# A helical minibinder against tRNA pseudouridine synthase B

The starting design is a 64-residue minibinder with two helices, set against bacterial tRNA pseudouridine synthase B, an enzyme that converts a uridine in tRNA to pseudouridine.

Target sequence: MIPSILLLDKPRGLTSFQLVDTVKRKFKLNKVGHTGTLDPIATGLLILLLEEATRFAEFFVRLPKTYITKIVLGAITDTYDAEGTILERRDVNVSCEDVAKLLPNFTGRILQKPPPYSAKKVGGVRAYELARKGLEVPLKPVEVEVYSAKLLECNLPQVVLEFEVSGGTYIRSLAHDIGLALRCGAYVSELRRTKIGDFSVSMALSYERLNSLEDLWGVIIPIWEAMSFLPAVSLRTKEARLFRNGAKIRAEAKHYGYVRVFWDEEFLGVGLLEGGFLKPYRLMPLK

Starting design: MSKKERMLERLEEMYEYLIHQLKSIIKYKENGDKKRAKYAQEIFEDSLKHFIRMLKKFLKELKK

Here is the predicted structure of the unmutated complex.
Amino acid sequence: MIPSILLLDKPRGLTSFQLVDTVKRKFKLNKVGHTGTLDPIATGLLILLLEEATRFAEFFVRLPKTYITKIVLGAITDTYDAEGTILERRDVNVSCEDVAKLLPNFTGRILQKPPPYSAKKVGGVRAYELARKGLEVPLKPVEVEVYSAKLLECNLPQVVLEFEVSGGTYIRSLAHDIGLALRCGAYVSELRRTKIGDFSVSMALSYERLNSLEDLWGVIIPIWEAMSFLPAVSLRTKEARLFRNGAKIRAEAKHYGYVRVFWDEEFLGVGLLEGGFLKPYRLMPLK
Amino acid sequence: MSKKERMLERLEEMYEYLIHQLKSIIKYKENGDKKRAKYAQEIFEDSLKHFIRMLKKFLKELKK
Repeated sequence: MIPSILLLDKPRGLTSFQLVDTVKRKFKLNKVGHTGTLDPIATGLLILLLEEATRFAEFFVRLPKTYITKIVLGAITDTYDAEGTILERRDVNVSCEDVAKLLPNFTGRILQKPPPYSAKKVGGVRAYELARKGLEVPLKPVEVEVYSAKLLECNLPQVVLEFEVSGGTYIRSLAHDIGLALRCGAYVSELRRTKIGDFSVSMALSYERLNSLEDLWGVIIPIWEAMSFLPAVSLRTKEARLFRNGAKIRAEAKHYGYVRVFWDEEFLGVGLLEGGFLKPYRLMPLK
Repeated sequence: MSKKERMLERLEEMYEYLIHQLKSIIKYKENGDKKRAKYAQEIFEDSLKHFIRMLKKFLKELKK
């Protein structure tokens, strides 16, 4: 199988791991990875990496994400979503206009505390493990970037928002913080990831269609095409031999940053253009 | 495995991929899914251009 990605529309209730395992077993793949989990409550775009493509996961993890979320005002839960236990209820005395006027305060670079039920580590222990035991979860705020926040629908106490955010942003934390700023509390009742970079869930394979497929060839994207958000460079044979052996190559730097590296149209991996040199960063395995 | 054998293996993989992509485009058009058909066709065209370049490189290798 060509090293590739698969775009899936994850249904509610399945873990990202369960979906990875289903694809791996059904299509008899040796390696399958993903590019960022979706909680079981969440739906939408999950990018799977197939075979040697798993080596390039980090380049997708750092892409911007777009989410549509339904939040419920007037309550706070321990998980910051509808699967949690309600800790507090408050009257909802705000208007839809109040919600809309607040959203600019949640755009740009902001500090965000990860939710208690998250994979973040505190003193070598994952936050969700502490939270499950009822222990205090002392999480530190992390800088994230919110590129846009839009009010799509407002039927109080329910509000539908669209967020475009940097990698590692927790929509559950955004909802919680918005609820606190409105002085009524909020939690996530629905969450759907609609985009990762330029990949749209509208192009994704549904779970139902996944079950009826005989093979993946017609629905995969080769990894070198999937990473077309990175520029390409081509090496001559002597340069390619050196590059594959870990050596940096003198390069006229038209670009700074990560690039896809080719030799005779064969994808070699990702290199880093820096200081007049092309350095190997992540290589395809030699066969 | 020789360079020629490796290049031919890559060509065979891309050929199979291209044929399956054409089948997907046909299926999307039959189902009236214009958005997916257009997206799949764009991917196919880029992959086809890449395949043609691979083939040209292989033909040059055969001259050596």

The binder's first helix lies along a target loop, with Y17 resting among the target's I2, W217, I220 and P222. Its second helix crosses the target's M203, I221 and W224 and passes the acidic E225, D264 and E265. All structures and effects described here are computed predictions rather than measurements.

## Y to F at position 17

For this binder, Y to F at position 17 is predicted to hinder binding. The binder's Y17, in the first helix, sits in a hydrophobic patch and hydrogen bonds to the backbone of target I220. Phenylalanine keeps the ring but lacks the hydroxyl, and the variant has no reliable pose. That bond may matter in this setting, and the starting design stays.

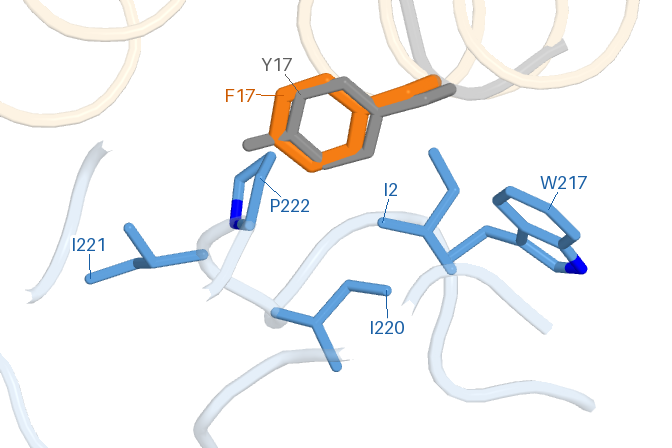
Y to F at position 17, overlaid on the earlier pose near target I2, W217, I220 and P222, with the old side chain gray, the new one orange and target residues blue. Here and below, any dashes link polar atoms that lie close in one sampled model; some don't hold up in repeat predictions, and the text doesn't count them.

## E to D at position 13, Y to E at position 39

The predicted effect of these two swaps is unfavorable for binding. Binder E13 leans on target I2, while Y39, in the second helix, covers target M203 and I221. Aspartate shortens the first side chain, and glutamate brings charge to a nonpolar contact. Either could be costly, but the variant cannot be placed with confidence, and both are dropped.

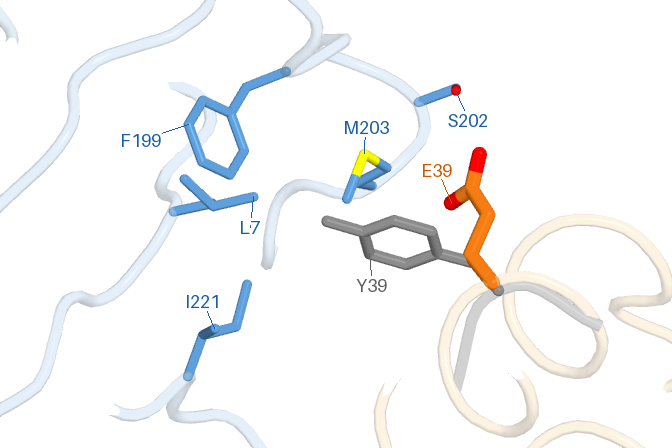
Y to E at position 39, with target S202, M203 and I221.

## E to T at position 13, M to Y at position 54, K to D at position 57

Against the best design so far, this combination is predicted to bind far more weakly. It alters the binder's contact with target I2 at position 13, with E265 at position 54, and with D264 at position 57. No dependable pose emerges. Replacing the salt-bridging K57 with an acid plausibly causes repulsion, although the other swaps may share the blame.

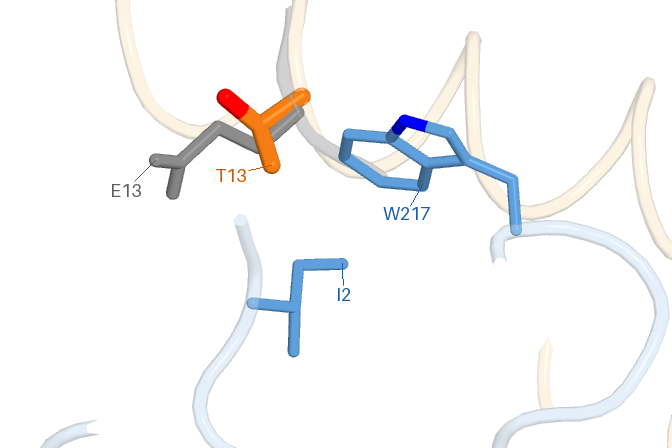
E to T at position 13, overlaid on the earlier pose beside target I2 and W217.

## E to N at position 16, Y to F at position 17, H to L at position 20

For this binder, these three swaps are expected to hinder binding greatly. All three original side chains touch target W217, so the first helix's contact with that ring is remodelled at once, and the pose becomes uncertain. The loss exceeds that with F17 alone, suggesting a further cost from N16, L20 or both. The starting design remains in place.

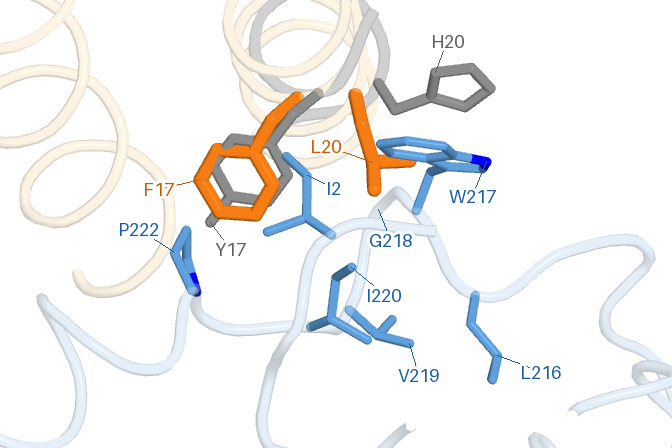
Y to F at position 17 and H to L at position 20, overlaid on the earlier pose near target I2, W217 and I220.

## K to E at position 34, I to R at position 43

The computed effect of this pair is favorable for binding. Binder position 34 makes no lasting target contact with either residue. At position 43, arginine lies against target I221 as isoleucine did, and elsewhere binder R10 loses its like-charge approach to target K287. Arginine's long stem can preserve nonpolar contact while bringing positive charge toward an acidic region, but neither swap is tested alone. Both are carried forward.

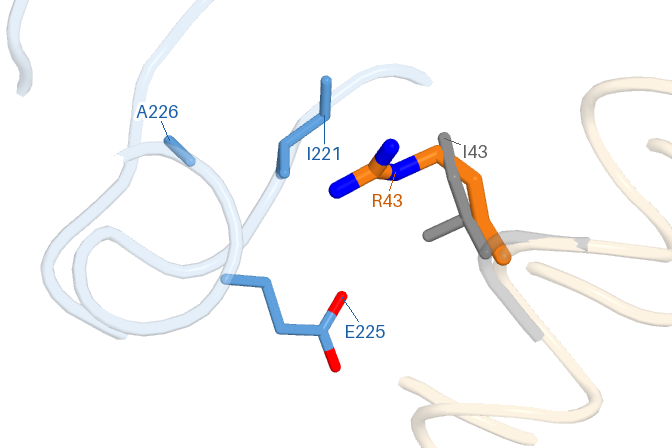
I to R at position 43, with target I221, E225 and A226.

## E to W at position 16, H to K at position 20

Compared with the best design so far, modelled binding with these swaps is weaker. Binder W16 loses the contact that glutamate made with target W217. K20 keeps its own contact with that ring and adds a salt bridge to target D215. However, binder Q21 loses its hydrogen bonds to the backbone of target W217 and G218, and binder R36 its bond to target S202. These losses may outweigh the new bridge, and the pair is set aside.

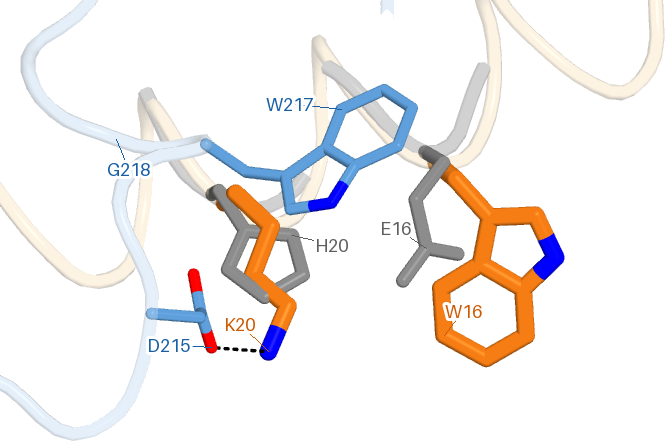
H to K at position 20 and E to W at position 16, with target D215, W217 and G218.

## R to F at position 43, M to K at position 54

For this binder, the two swaps are predicted to hinder binding severely. In the second helix, R43 rests on target I221 and M54 on target E265. Phenylalanine might seem suited to the first partner and lysine to the second, yet the variant has no trustworthy pose. The contacts do not show which swap is responsible, and neither is kept.

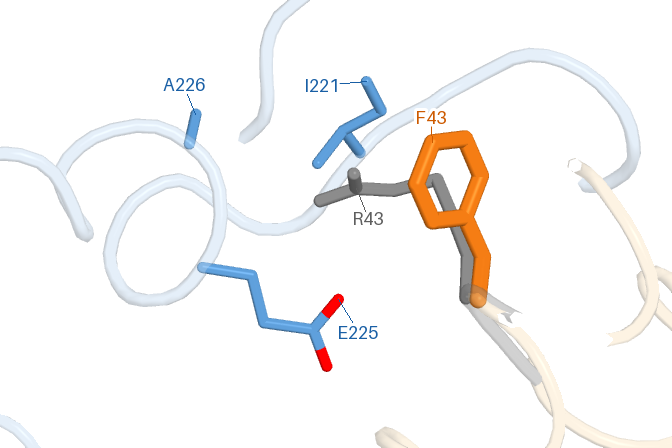
R to F at position 43, overlaid on the earlier pose near target I221, E225 and A226.

## R to W at position 6

The predicted effect of this swap is strongly unfavorable for binding. Binder R6, early in the first helix, forms a salt bridge with target E266 despite lying near the positive target R244. Tryptophan still touches E266 but cannot pair with its charge, and binder R10 also loses its packing against E266. The bridge appears to be worth more than relief from repulsion, so arginine stays.

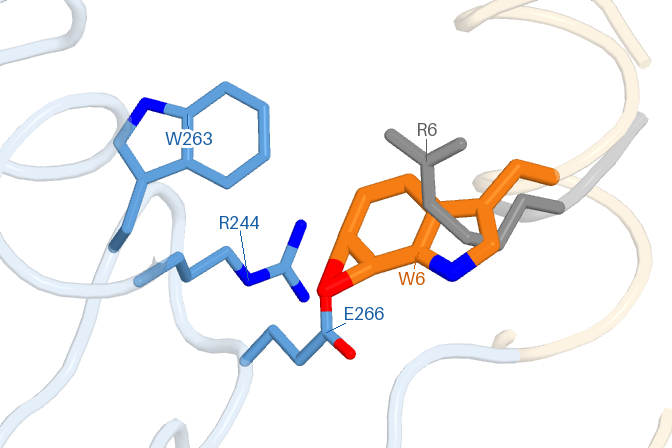
R to W at position 6, with target R244, W263 and E266.

## R to H at position 10

Relative to the best design so far, histidine here is predicted to bind much more weakly. Binder R10, a helical turn beyond R6, lies against target E266 and hydrogen bonds to the backbone of target E265. Histidine is shorter and mostly uncharged, and no convincing pose is found. This acidic stretch probably calls for arginine's reach and charge, and R10 is retained.

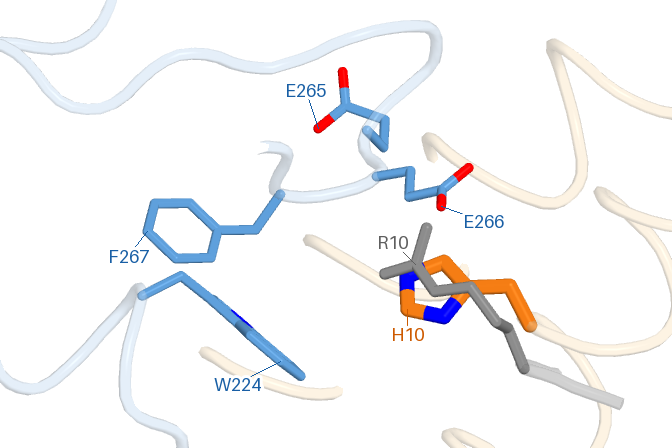
R to H at position 10, with target W224, E265, E266 and F267.

## K to A at position 4

For this binder, K to A at position 4 is expected to hinder binding. Neither side chain makes steady contact with the target from this spot near the binder's N terminus. The contacts do not explain the loss, and the lysine stays.

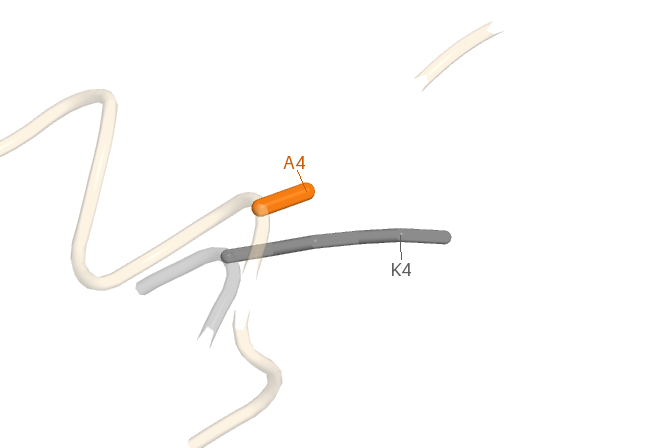
K to A at position 4, with no target residue close enough to draw.

## R to L at position 43, S to G at position 47

Together, these swaps have a computed effect that is very unfavorable for binding. Binder R43 touches target I221, and S47 hydrogen bonds to target E225. Leucine removes a positive charge, while glycine removes the hydroxyl and tends to destabilize helices. Any of these could contribute, but the pose is too uncertain to tell, and both swaps are discarded.

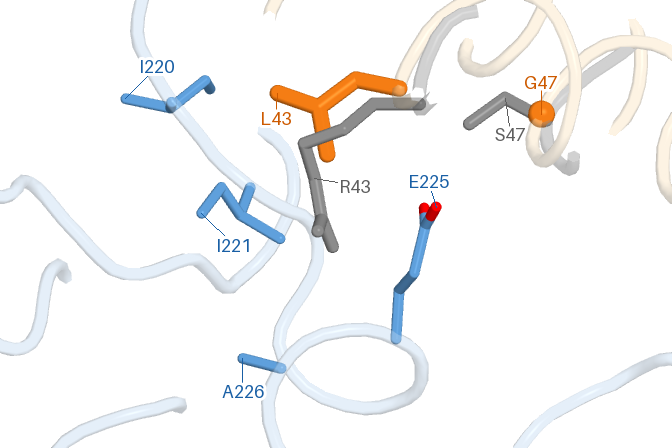
R to L at position 43 and S to G at position 47, with target I220, I221 and E225.

## K to Y at position 3, E to D at position 9

Against the best design so far, this design is predicted to be weaker. Binder Y3 preserves lysine's contact with target W263 but trades a salt bridge to target D264 for a hydrogen bond. Shortening binder E9 removes a glancing contact with target K287, and binder R36 loses its bond to the backbone of target S202. The lost charge pair is a plausible cause, though not an isolated one. Neither swap is kept.

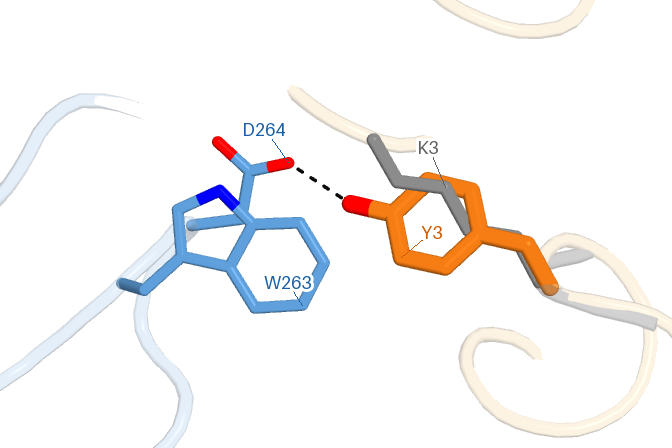
K to Y at position 3, with target W263 and D264.

## K to L at position 57

For this binder, leucine at position 57 is predicted to hinder binding. K57, late in the second helix, both touches target D264 and forms a salt bridge with it. Leucine contacts target D264 and E265 but offers no countercharge to either. Nonpolar contact seems a poor substitute on this acidic loop, so lysine remains.

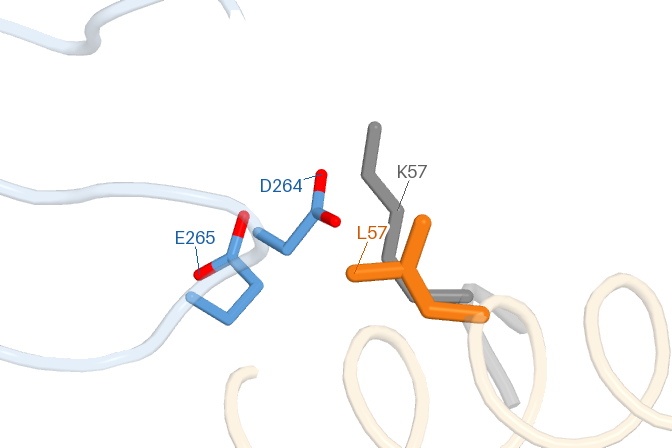
K to L at position 57, with target D264 and E265.

## D to R at position 46

The modelled effect of this swap is favorable for binding. Binder D46, midway along the second helix, only grazes target E225 and shares its negative charge. Arginine forms a salt bridge with it, and binder Y39 gains packing and a hydrogen bond with target S202. Turning a charge mismatch into an attraction likely explains the gain. R46 joins E34 and R43 in the best design so far.

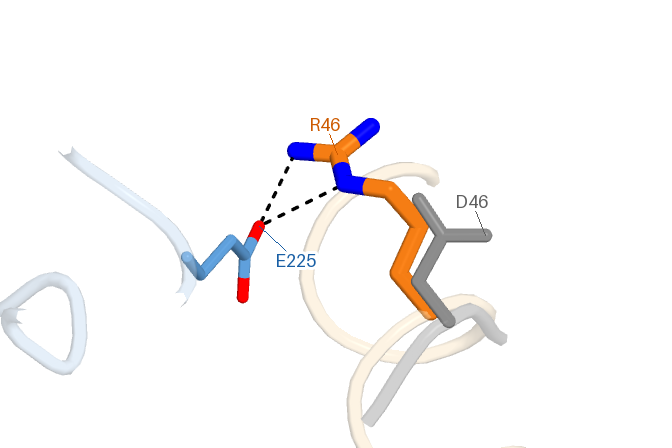
D to R at position 46, with target E225.

## K to N at position 3, H to F at position 50

Compared with the best design so far, predicted binding with this pair is weaker. Binder N3 loses the salt bridge to target D264 and only brushes target W263. Binder F50 still lies against target W224 and E265, but lacks histidine's hydrogen bonds to W224 and the E265 backbone. Both swaps remove polar links, so either may be responsible, and both are dropped.

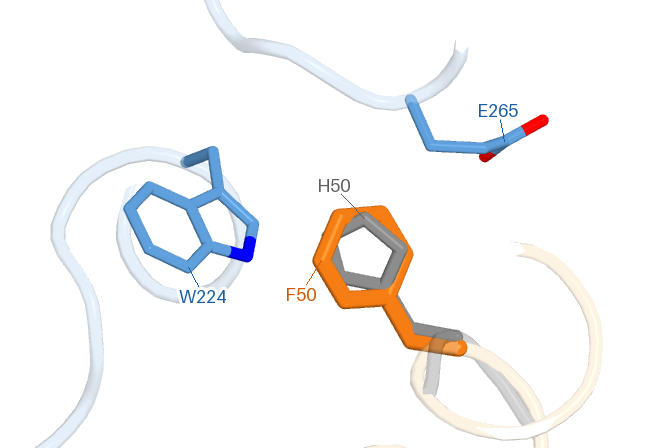
H to F at position 50, with target W224 and E265.

## E to R at position 13, S to T at position 24

For this binder, these swaps are predicted to be roughly binding-neutral. Binder R13 keeps contact with target I2, loses it with W217 and approaches the like-charged K287. Binder T24 reproduces serine's packing and backbone hydrogen bond at target G218, as its hydroxyl allows. The changes may be minor or may offset each other, and the best design so far is unchanged.

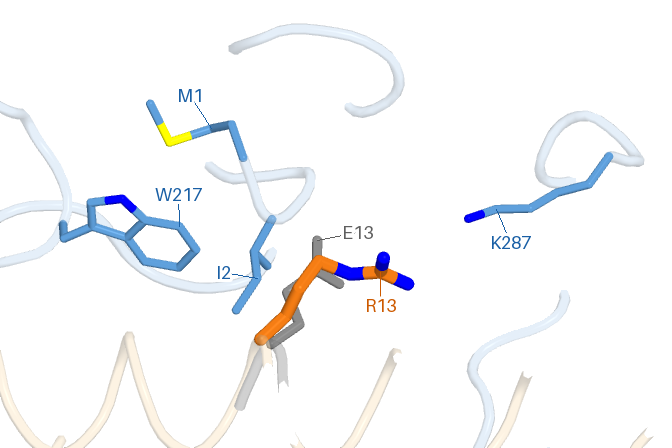
E to R at position 13, with target M1, I2, W217 and K287.

## Y to F at position 17, R to L at position 36, H to Y at position 50

The predicted effect of these three swaps is favorable for binding. Binder F17 keeps the hydrophobic contacts of tyrosine without the bond to target I220. L36 gives up arginine's hydrogen bond to the backbone of target A204 and settles against target R209 and V219. Y50 retains contact with target W224 and the bond to the E265 backbone, but loses the bond to W224.

The pose also shifts. Binder K3 gains a hydrogen bond to target T237, M7 reaches target D264, and K27 forms a salt bridge with target E214. Meanwhile, binder E13 leaves target I2, and binder E16 and Q21 lose contacts with target W217. Since F17 alone was predicted to weaken the starting design, its value may depend on the pose and accompanying swaps. All three are kept, with none credited individually.

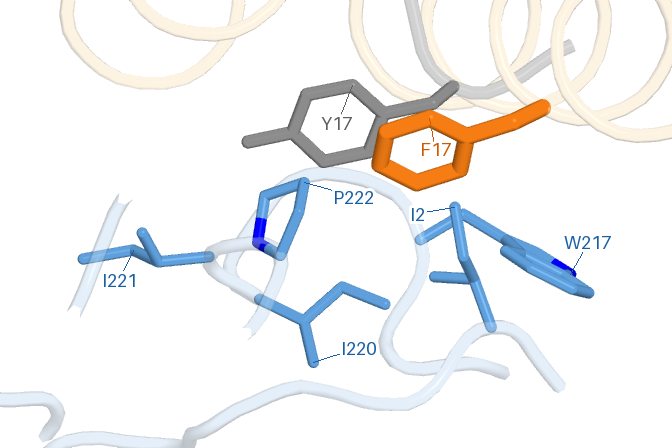
Y to F at position 17, with target I2, W217, I220, I221 and P222.

## The resulting design

The best design overall carries F17, E34, L36, R43, R46 and Y50. It has a confidently modelled interface and is predicted to bind far better than the start.

Final design: MSKKERMLERLEEMYEFLIHQLKSIIKYKENGDEKLAKYAQERFERSLKYFIRMLKKFLKELKK

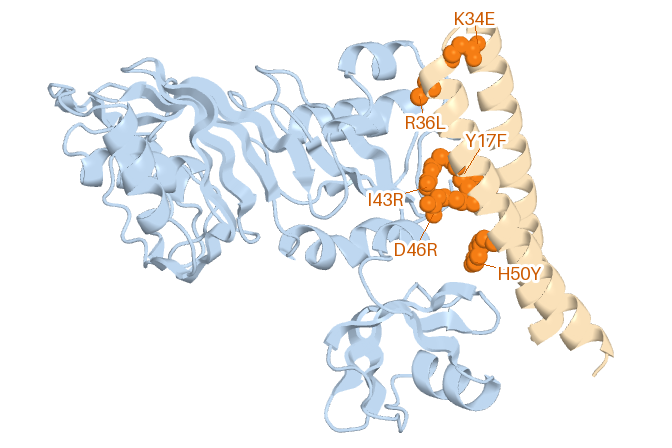
The whole final complex, with the target pale blue, the binder pale orange and side chains that differ from the start as orange spheres.

## What this target wants from a binder

The predictions favor long, positive side chains facing the target's acids. Single swaps support binder R6 and R10 at target E266, K57 beside target D264, and R46 at target E225. In the final model, binder K3, R43 and R53 also pair with target D264, E225 and E265 respectively, while binder K27 pairs with target E214 and D215.

Between these charges, the models favor an aromatic ring at binder position 17, against target I2, W217, I220 and P222. Another ring at position 50 covers target W224, preferably with a polar group for the E265 backbone. A small hydroxyl side chain at binder position 24 suits target G218, and leucine at 36 fits against target V219 in the shifted pose. These preferences rest largely on combined swaps.

The predictions disfavor acids facing target E225 or D264, and trading salt bridges for uncharged bulk. They also caution against removing the hydroxyl at binder position 17 on its own, or assuming that a residue without target contacts is free to change.